# A minibinder against EEF1A lysine methyltransferase 4

The starting design, a 63-residue minibinder, laid its helix across a largely loop-built surface of the target, EEF1A lysine methyltransferase 4, with its strands adding contacts alongside. All structures and outcomes here are computed predictions, untested by experiment.

Target sequence: MASPRTPVSPPELPEKNFQYRQVQYWDQRYKDAADSGPYEWFGDFASFRALLEPELCPEDRILVLGCGNSALSYELFLGGFPNVTSVDYSPVVVAAMQVRYAHVPSLRWETMDVRALDFPSGSFDVVLEKGTLDAMLAGEPDPWNVSSEGVHTVDQVLSEVSRLLVPGGRFISMTSAGPHFRIRHYAQSRYDWSLRHTTYSSGFHFHFYIMHKGRALSVSQLALGAQILSSPSPPASPCFLQDSDNEDFLSAIQL

Starting binder: MTKEELQQLKDQGQYLFNLHRMEHGPKPDETRVFRVTTKSGKPYIARVSFIDGELTIKIRRAR

The two are predicted to dock like this:
Amino acid sequence: MASPRTPVSPPELPEKNFQYRQVQYWDQRYKDAADSGPYEWFGDFASFRALLEPELCPEDRILVLGCGNSALSYELFLGGFPNVTSVDYSPVVVAAMQVRYAHVPSLRWETMDVRALDFPSGSFDVVLEKGTLDAMLAGEPDPWNVSSEGVHTVDQVLSEVSRLLVPGGRFISMTSAGPHFRIRHYAQSRYDWSLRHTTYSSGFHFHFYIMHKGRALSVSQLALGAQILSSPSPPASPCFLQDSDNEDFLSAIQL
Amino acid sequence: MTKEELQQLKDQGQYLFNLHRMEHGPKPDETRVFRVTTKSGKPYIARVSFIDGELTIKIRRAR
Repeated sequence: MASPRTPVSPPELPEKNFQYRQVQYWDQRYKDAADSGPYEWFGDFASFRALLEPELCPEDRILVLGCGNSALSYELFLGGFPNVTSVDYSPVVVAAMQVRYAHVPSLRWETMDVRALDFPSGSFDVVLEKGTLDAMLAGEPDPWNVSSEGVHTVDQVLSEVSRLLVPGGRFISMTSAGPHFRIRHYAQSRYDWSLRHTTYSSGFHFHFYIMHKGRALSVSQLALGAQILSSPSPPASPCFLQDSDNEDFLSAIQL
Repeated sequence: MTKEELQQLKDQGQYLFNLHRMEHGPKPDETRVFRVTTKSGKPYIARVSFIDGELTIKIRRAR
């Protein structure tokens, strides 16, 4: 991404403009939500606490990536996990969260780009993200064939997460992205972690990934990871069709 | 189509729906239509509806 002072780039403007619009969109969204309660992508703490709490100890140094205005960090505090640092790229949301939770001084809030986290290596026992990688990939039209730029962006984040975790630490990712789309990003030997997956529900079917630093990936997971740089998946259609209500559909099937 | 393929198509539809909402802003009620494919590339259509807090996903064959 070009710096704020970079001259207008010619034909690449739509992609770079899209990235700038996403950043400005999140800033404006948080400004508009200043008087609203938290917004929870992919469920609230109650939806996944039974999966998350067994992975945590009260002494854990926890980093929350892309915190938004989510109550997750506060709910961790209420649950007995007070040592939480939360980062977001939006200085608007960081300022709002500092005010909202000023009465809880153990919660720290910082403006940072998750692709370049200004913390010493090995500073955290647990790193959490819920929906941050999804937001960074939101402009990708084809989940089977993520662009090289999208792959690189995710790699930057995961490299930083791996660097920040102590041996035996955990990266926990909560997302709408199923294993066919997400495991190949996580299953890279260079991150030095194992990978587990399960699901949870909060009106939607969501995915819960746990990476355990210092353990090995399976052979089958490494094979999935290798696909990130090889040939594209089967042909993808334009995935974001405009809304059309005129197609006939069968009755809804229970999920 | 297998039960596993159906679930993959529904997961894909839900994923695309959530990405759309992240990109354009969530709405209290909305329905979107996406082209989805099995791993082998067979084309389907996913109609994803979020209405009154309930998610519904309908899959049909692409013509």

Along the binder's helix, Q12 and Y15 met target P143, L19 lay against target D134 and A138, and M22 nestled beside target W41 and F42. Binder F17, F50 and L55 gathered around target F204, while several strand residues leaned on target F249.

1. The first round combined Y15I and R32Q. Binder Y15 had rested against target P143, S176 and A177, while R32, on the first strand, had no lasting partner. Predicted affinity stood level with the start, which remained the current lead. I15 kept target P143 and A177 and reached F181, suggesting that an aliphatic side chain could serve here.

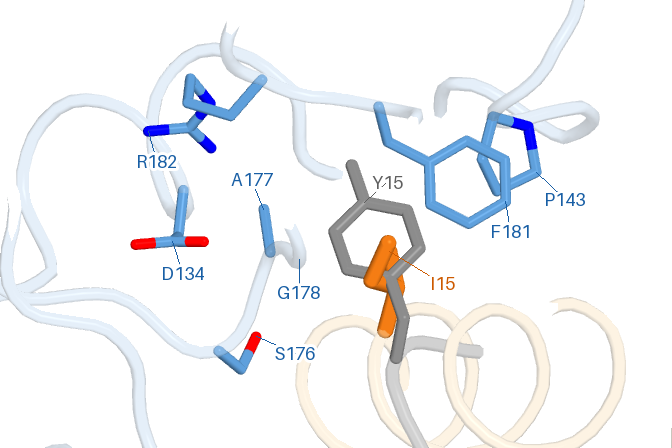
Y15I near target P143, S176, A177 and F181, with the old side chain gray, the new one orange and target residues blue. Here and below, any dashes link polar atoms that lie close in one sampled model; the discussion ignores those that don't recur across predictions.

2. R32D reversed the charge at that unengaged strand position. In the model, the change seemed to do nothing. D32 only grazed target T6, probably too lightly for its charge to matter.

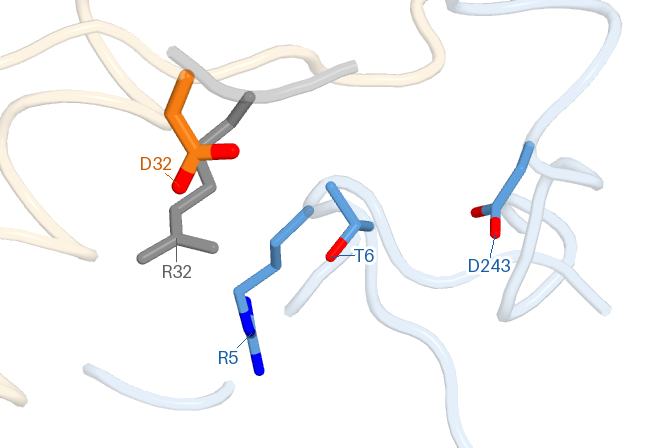
R32D with target R5, T6 and D243.

3. K39R replaced a binder loop lysine that lay against target W144. The variant was predicted to bind about as strongly as the current lead. The pose shifted, and arginine kept W144 and hydrogen-bonded to target Q227, but the nearby positive charge of target R184 may have offset any gain.

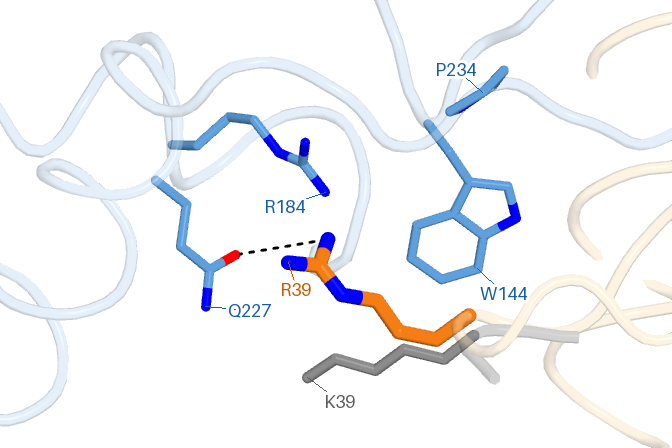
K39R with target W144, R184 and Q227.

4. K10R and Y15R came together on the helix, where K10 had no stable contact and Y15 touched target P143, S176 and A177. Set against the current lead, this was computed to be an equivalent binder. In a shifted pose, R10 hydrogen-bonded to target S251, and R15 to the backbone of target L137 and E140. Binder N18 and M22 lost some packing, so gains and losses perhaps cancelled.

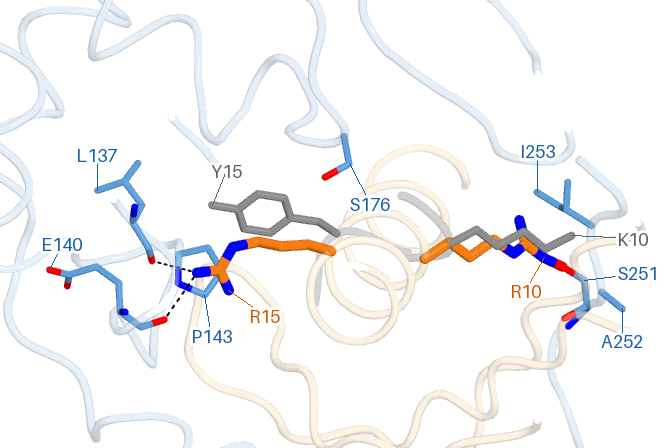
Y15R and K10R with target L137, E140, P143, S251 and I253.

5. V33F enlarged a first-strand residue that had just brushed target L241. Modelled affinity was level with that of the current lead. The ring reached target F249, but more packing in that region apparently added little.

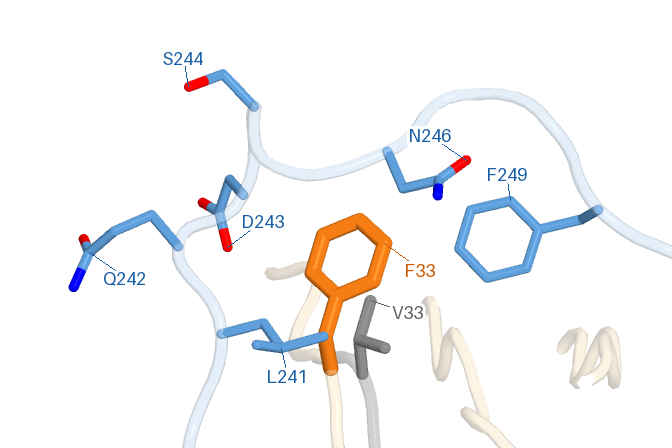
V33F with target L241 and F249.

6. This round paired E23K, at a helix position skimming target A138, with I57W, at a third-strand position lacking a steady partner. The change was predicted to help, and both replacements were carried forward. K23 made a backbone hydrogen bond to target Y25, while W57 found no lasting contact. Elsewhere, binder D11 gained target F181, and Y15 traded target A177 for a hydrogen bond to the E140 backbone. Removing an acid near target D134 and E140 might have helped, as might tryptophan bracing the fold, but neither replacement was tried alone.

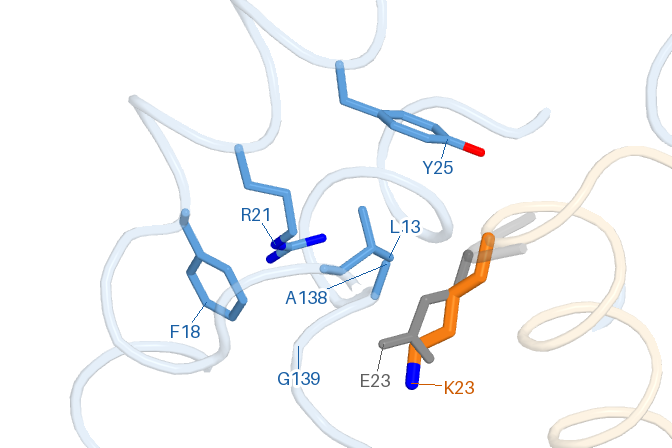
E23K with target F18, Y25 and A138.

7. K3M altered the beginning of the helix, where lysine made no sustained target contact. The variant was expected to bind as strongly as the current lead, which was retained. Methionine likewise stayed out of the interface.

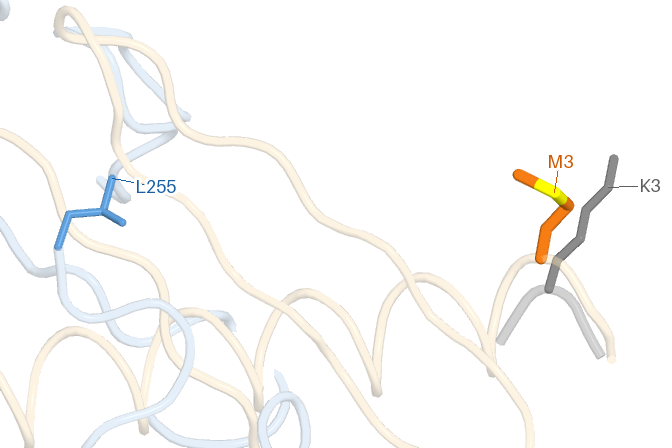
K3M with target L255.

8. Q8E and N18V changed helix residues that touched target W144 and H180, and target F42 and S176, respectively. The model made this variant an equivalent binder to the current lead, and it was not kept. The pose shifted, with E8 losing H180 and V18 adding target F204 to its neighbours. Opposing effects could have been hidden in the pair.

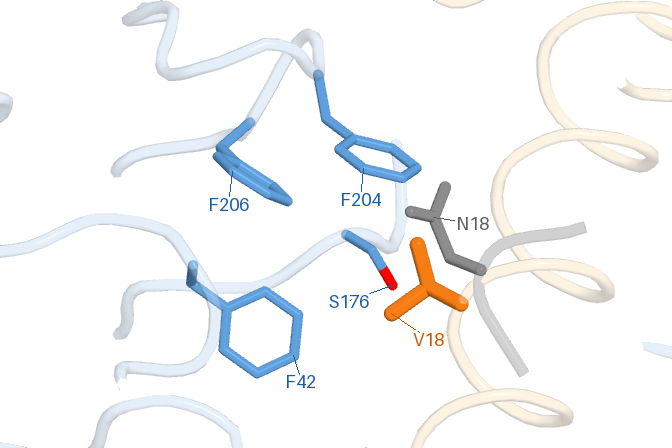
N18V with target F42, S176 and F204.

9. D11P replaced a helix aspartate lying against target H180 and F181. Predicted affinity fell below that of the current lead. Proline scarcely reached F181, and binder Q8 lost H180. Having no backbone NH to donate, proline probably disturbed this stretch of helix.

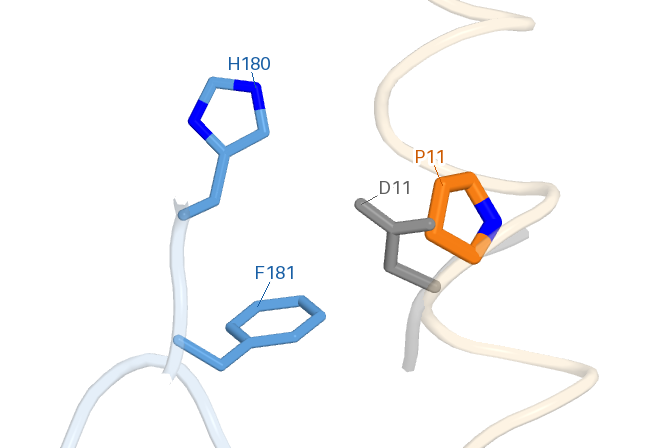
D11P with target H180 and F181.

10. Q12M changed the next helix residue, which sat against target P143 and F181. The change seemed to help predicted binding and was kept. Methionine held the same partners, and its flexible, nonpolar side chain likely suited those rings better than an amide did.

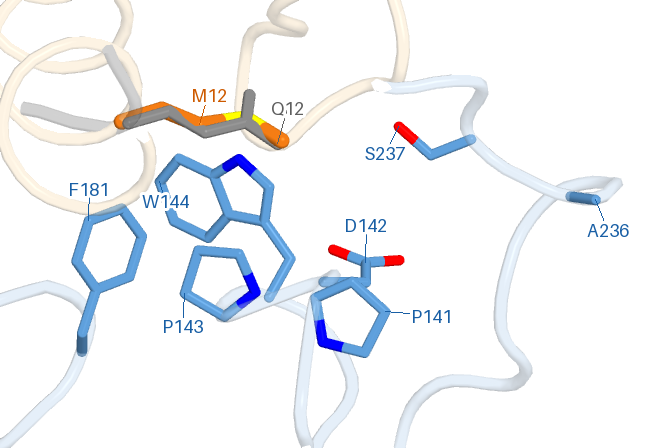
Q12M with target P143, W144 and F181.

11. K39M removed the charge from the loop lysine, which by now touched target W144, hydrogen-bonded to Q227 and sat near R184. The variant was computed to bind as strongly as the current lead, so lysine stayed. Methionine retained only W144; relief from repulsion may have balanced the lost hydrogen bond.

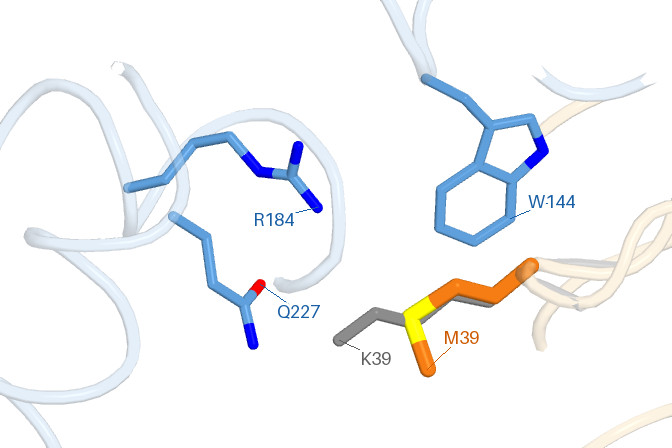
K39M with target W144, R184 and Q227.

12. L55P replaced a third-strand leucine resting on target F204. Set against the current lead, the variant was a stronger predicted binder and took its place. Proline contacted both target G203 and F204, and binder V48 and W57 now reached F204 too. Proline often disrupts strands, but here its compact ring may have let the hydrophobic cluster close up.

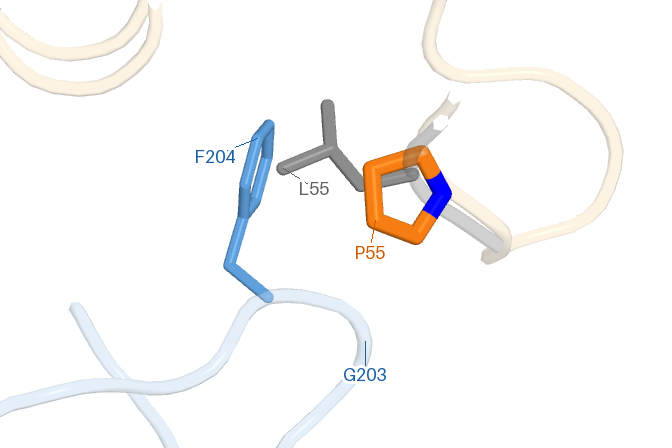
L55P with target G203 and F204.

13. F17I changed a helix residue that also lay against target F204. Computed affinity stood below that of the current lead. Isoleucine still touched F204, but binder V48 lost it, and binder P26 lost target W41. The aromatic ring probably filled this cluster better than a shorter, branched side chain.

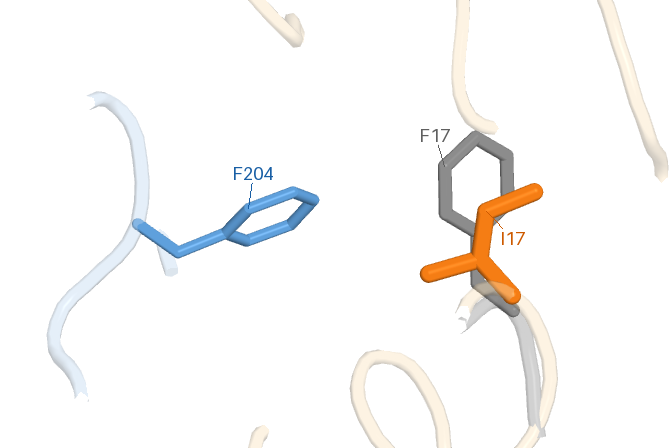
F17I with target F204.

14. K39Y put a ring in place of the loop lysine, still in contact with target W144 and Q227. The change appeared to do nothing for modelled binding and was dropped. Tyrosine lay against target W144 and P232, without the bond to Q227. Every side chain tried here reached W144, which may explain the tolerance.

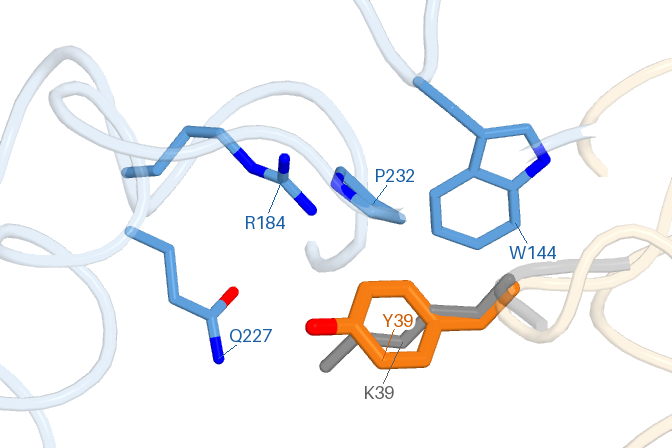
K39Y with target W144, Q227 and P232.

15. R32L replaced the first-strand arginine, still without a steady partner. The variant was predicted to bind about as well as the current lead, which stood. Leucine found no partner either, consistent with a peripheral position.

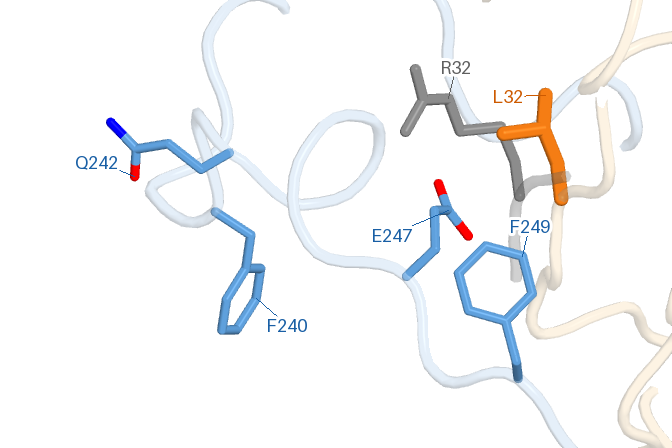
R32L with target F240, Q242, E247 and F249.

16. L19A trimmed a helix leucine that touched target A138. Compared with the current lead, this was a stronger binder in the model, and it was kept. Alanine still met A138, while binder R21 gained a hydrogen bond to target Y39 and binder R35 reached target L241. A small, helix-favoring residue plausibly let the binder seat more closely.

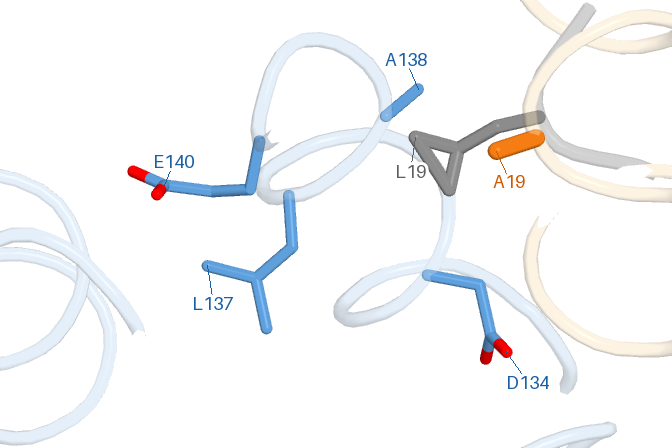
L19A with target D134, L137, A138 and E140.

The best design overall carried Q12M, L19A, E23K, L55P and I57W. It ranked far above the start in predicted binding, and its interface was modelled with confidence.

Final binder: MTKEELQQLKDMGQYLFNAHRMKHGPKPDETRVFRVTTKSGKPYIARVSFIDGEPTWKIRRAR

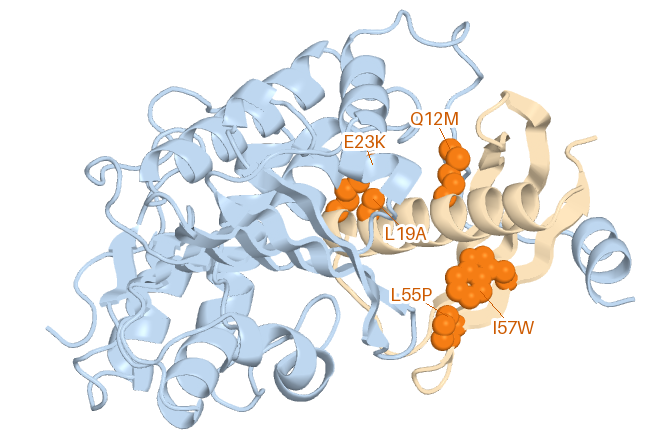
The final complex, with the target pale blue, the binder pale orange and side chains that differ from the start as orange spheres.

For this target, the predictions favor an unbroken binder helix with nonpolar side chains sized to their sites: methionine at 12 against target P143, W144 and F181, alanine at 19 against target A138, and an aromatic ring at 17. That ring joins binder V48, F50, P55 and W57 around target F204. Lysine at 23 and tryptophan at 57 are supported only as a pair.

In the final model, binder M22 covered target W41 and F42, though it was never varied. Polar side chains supplied hydrogen bonds: binder D11 to target H180, binder Q14 and N18 to target S176, and binder R21 to target Y39. Binder positions 3, 32, 33 and 39 were indifferent to the replacements tried. The predictions argue against proline at 11, isoleucine at 17, a polar amide at 12 and the bulk of leucine at 19.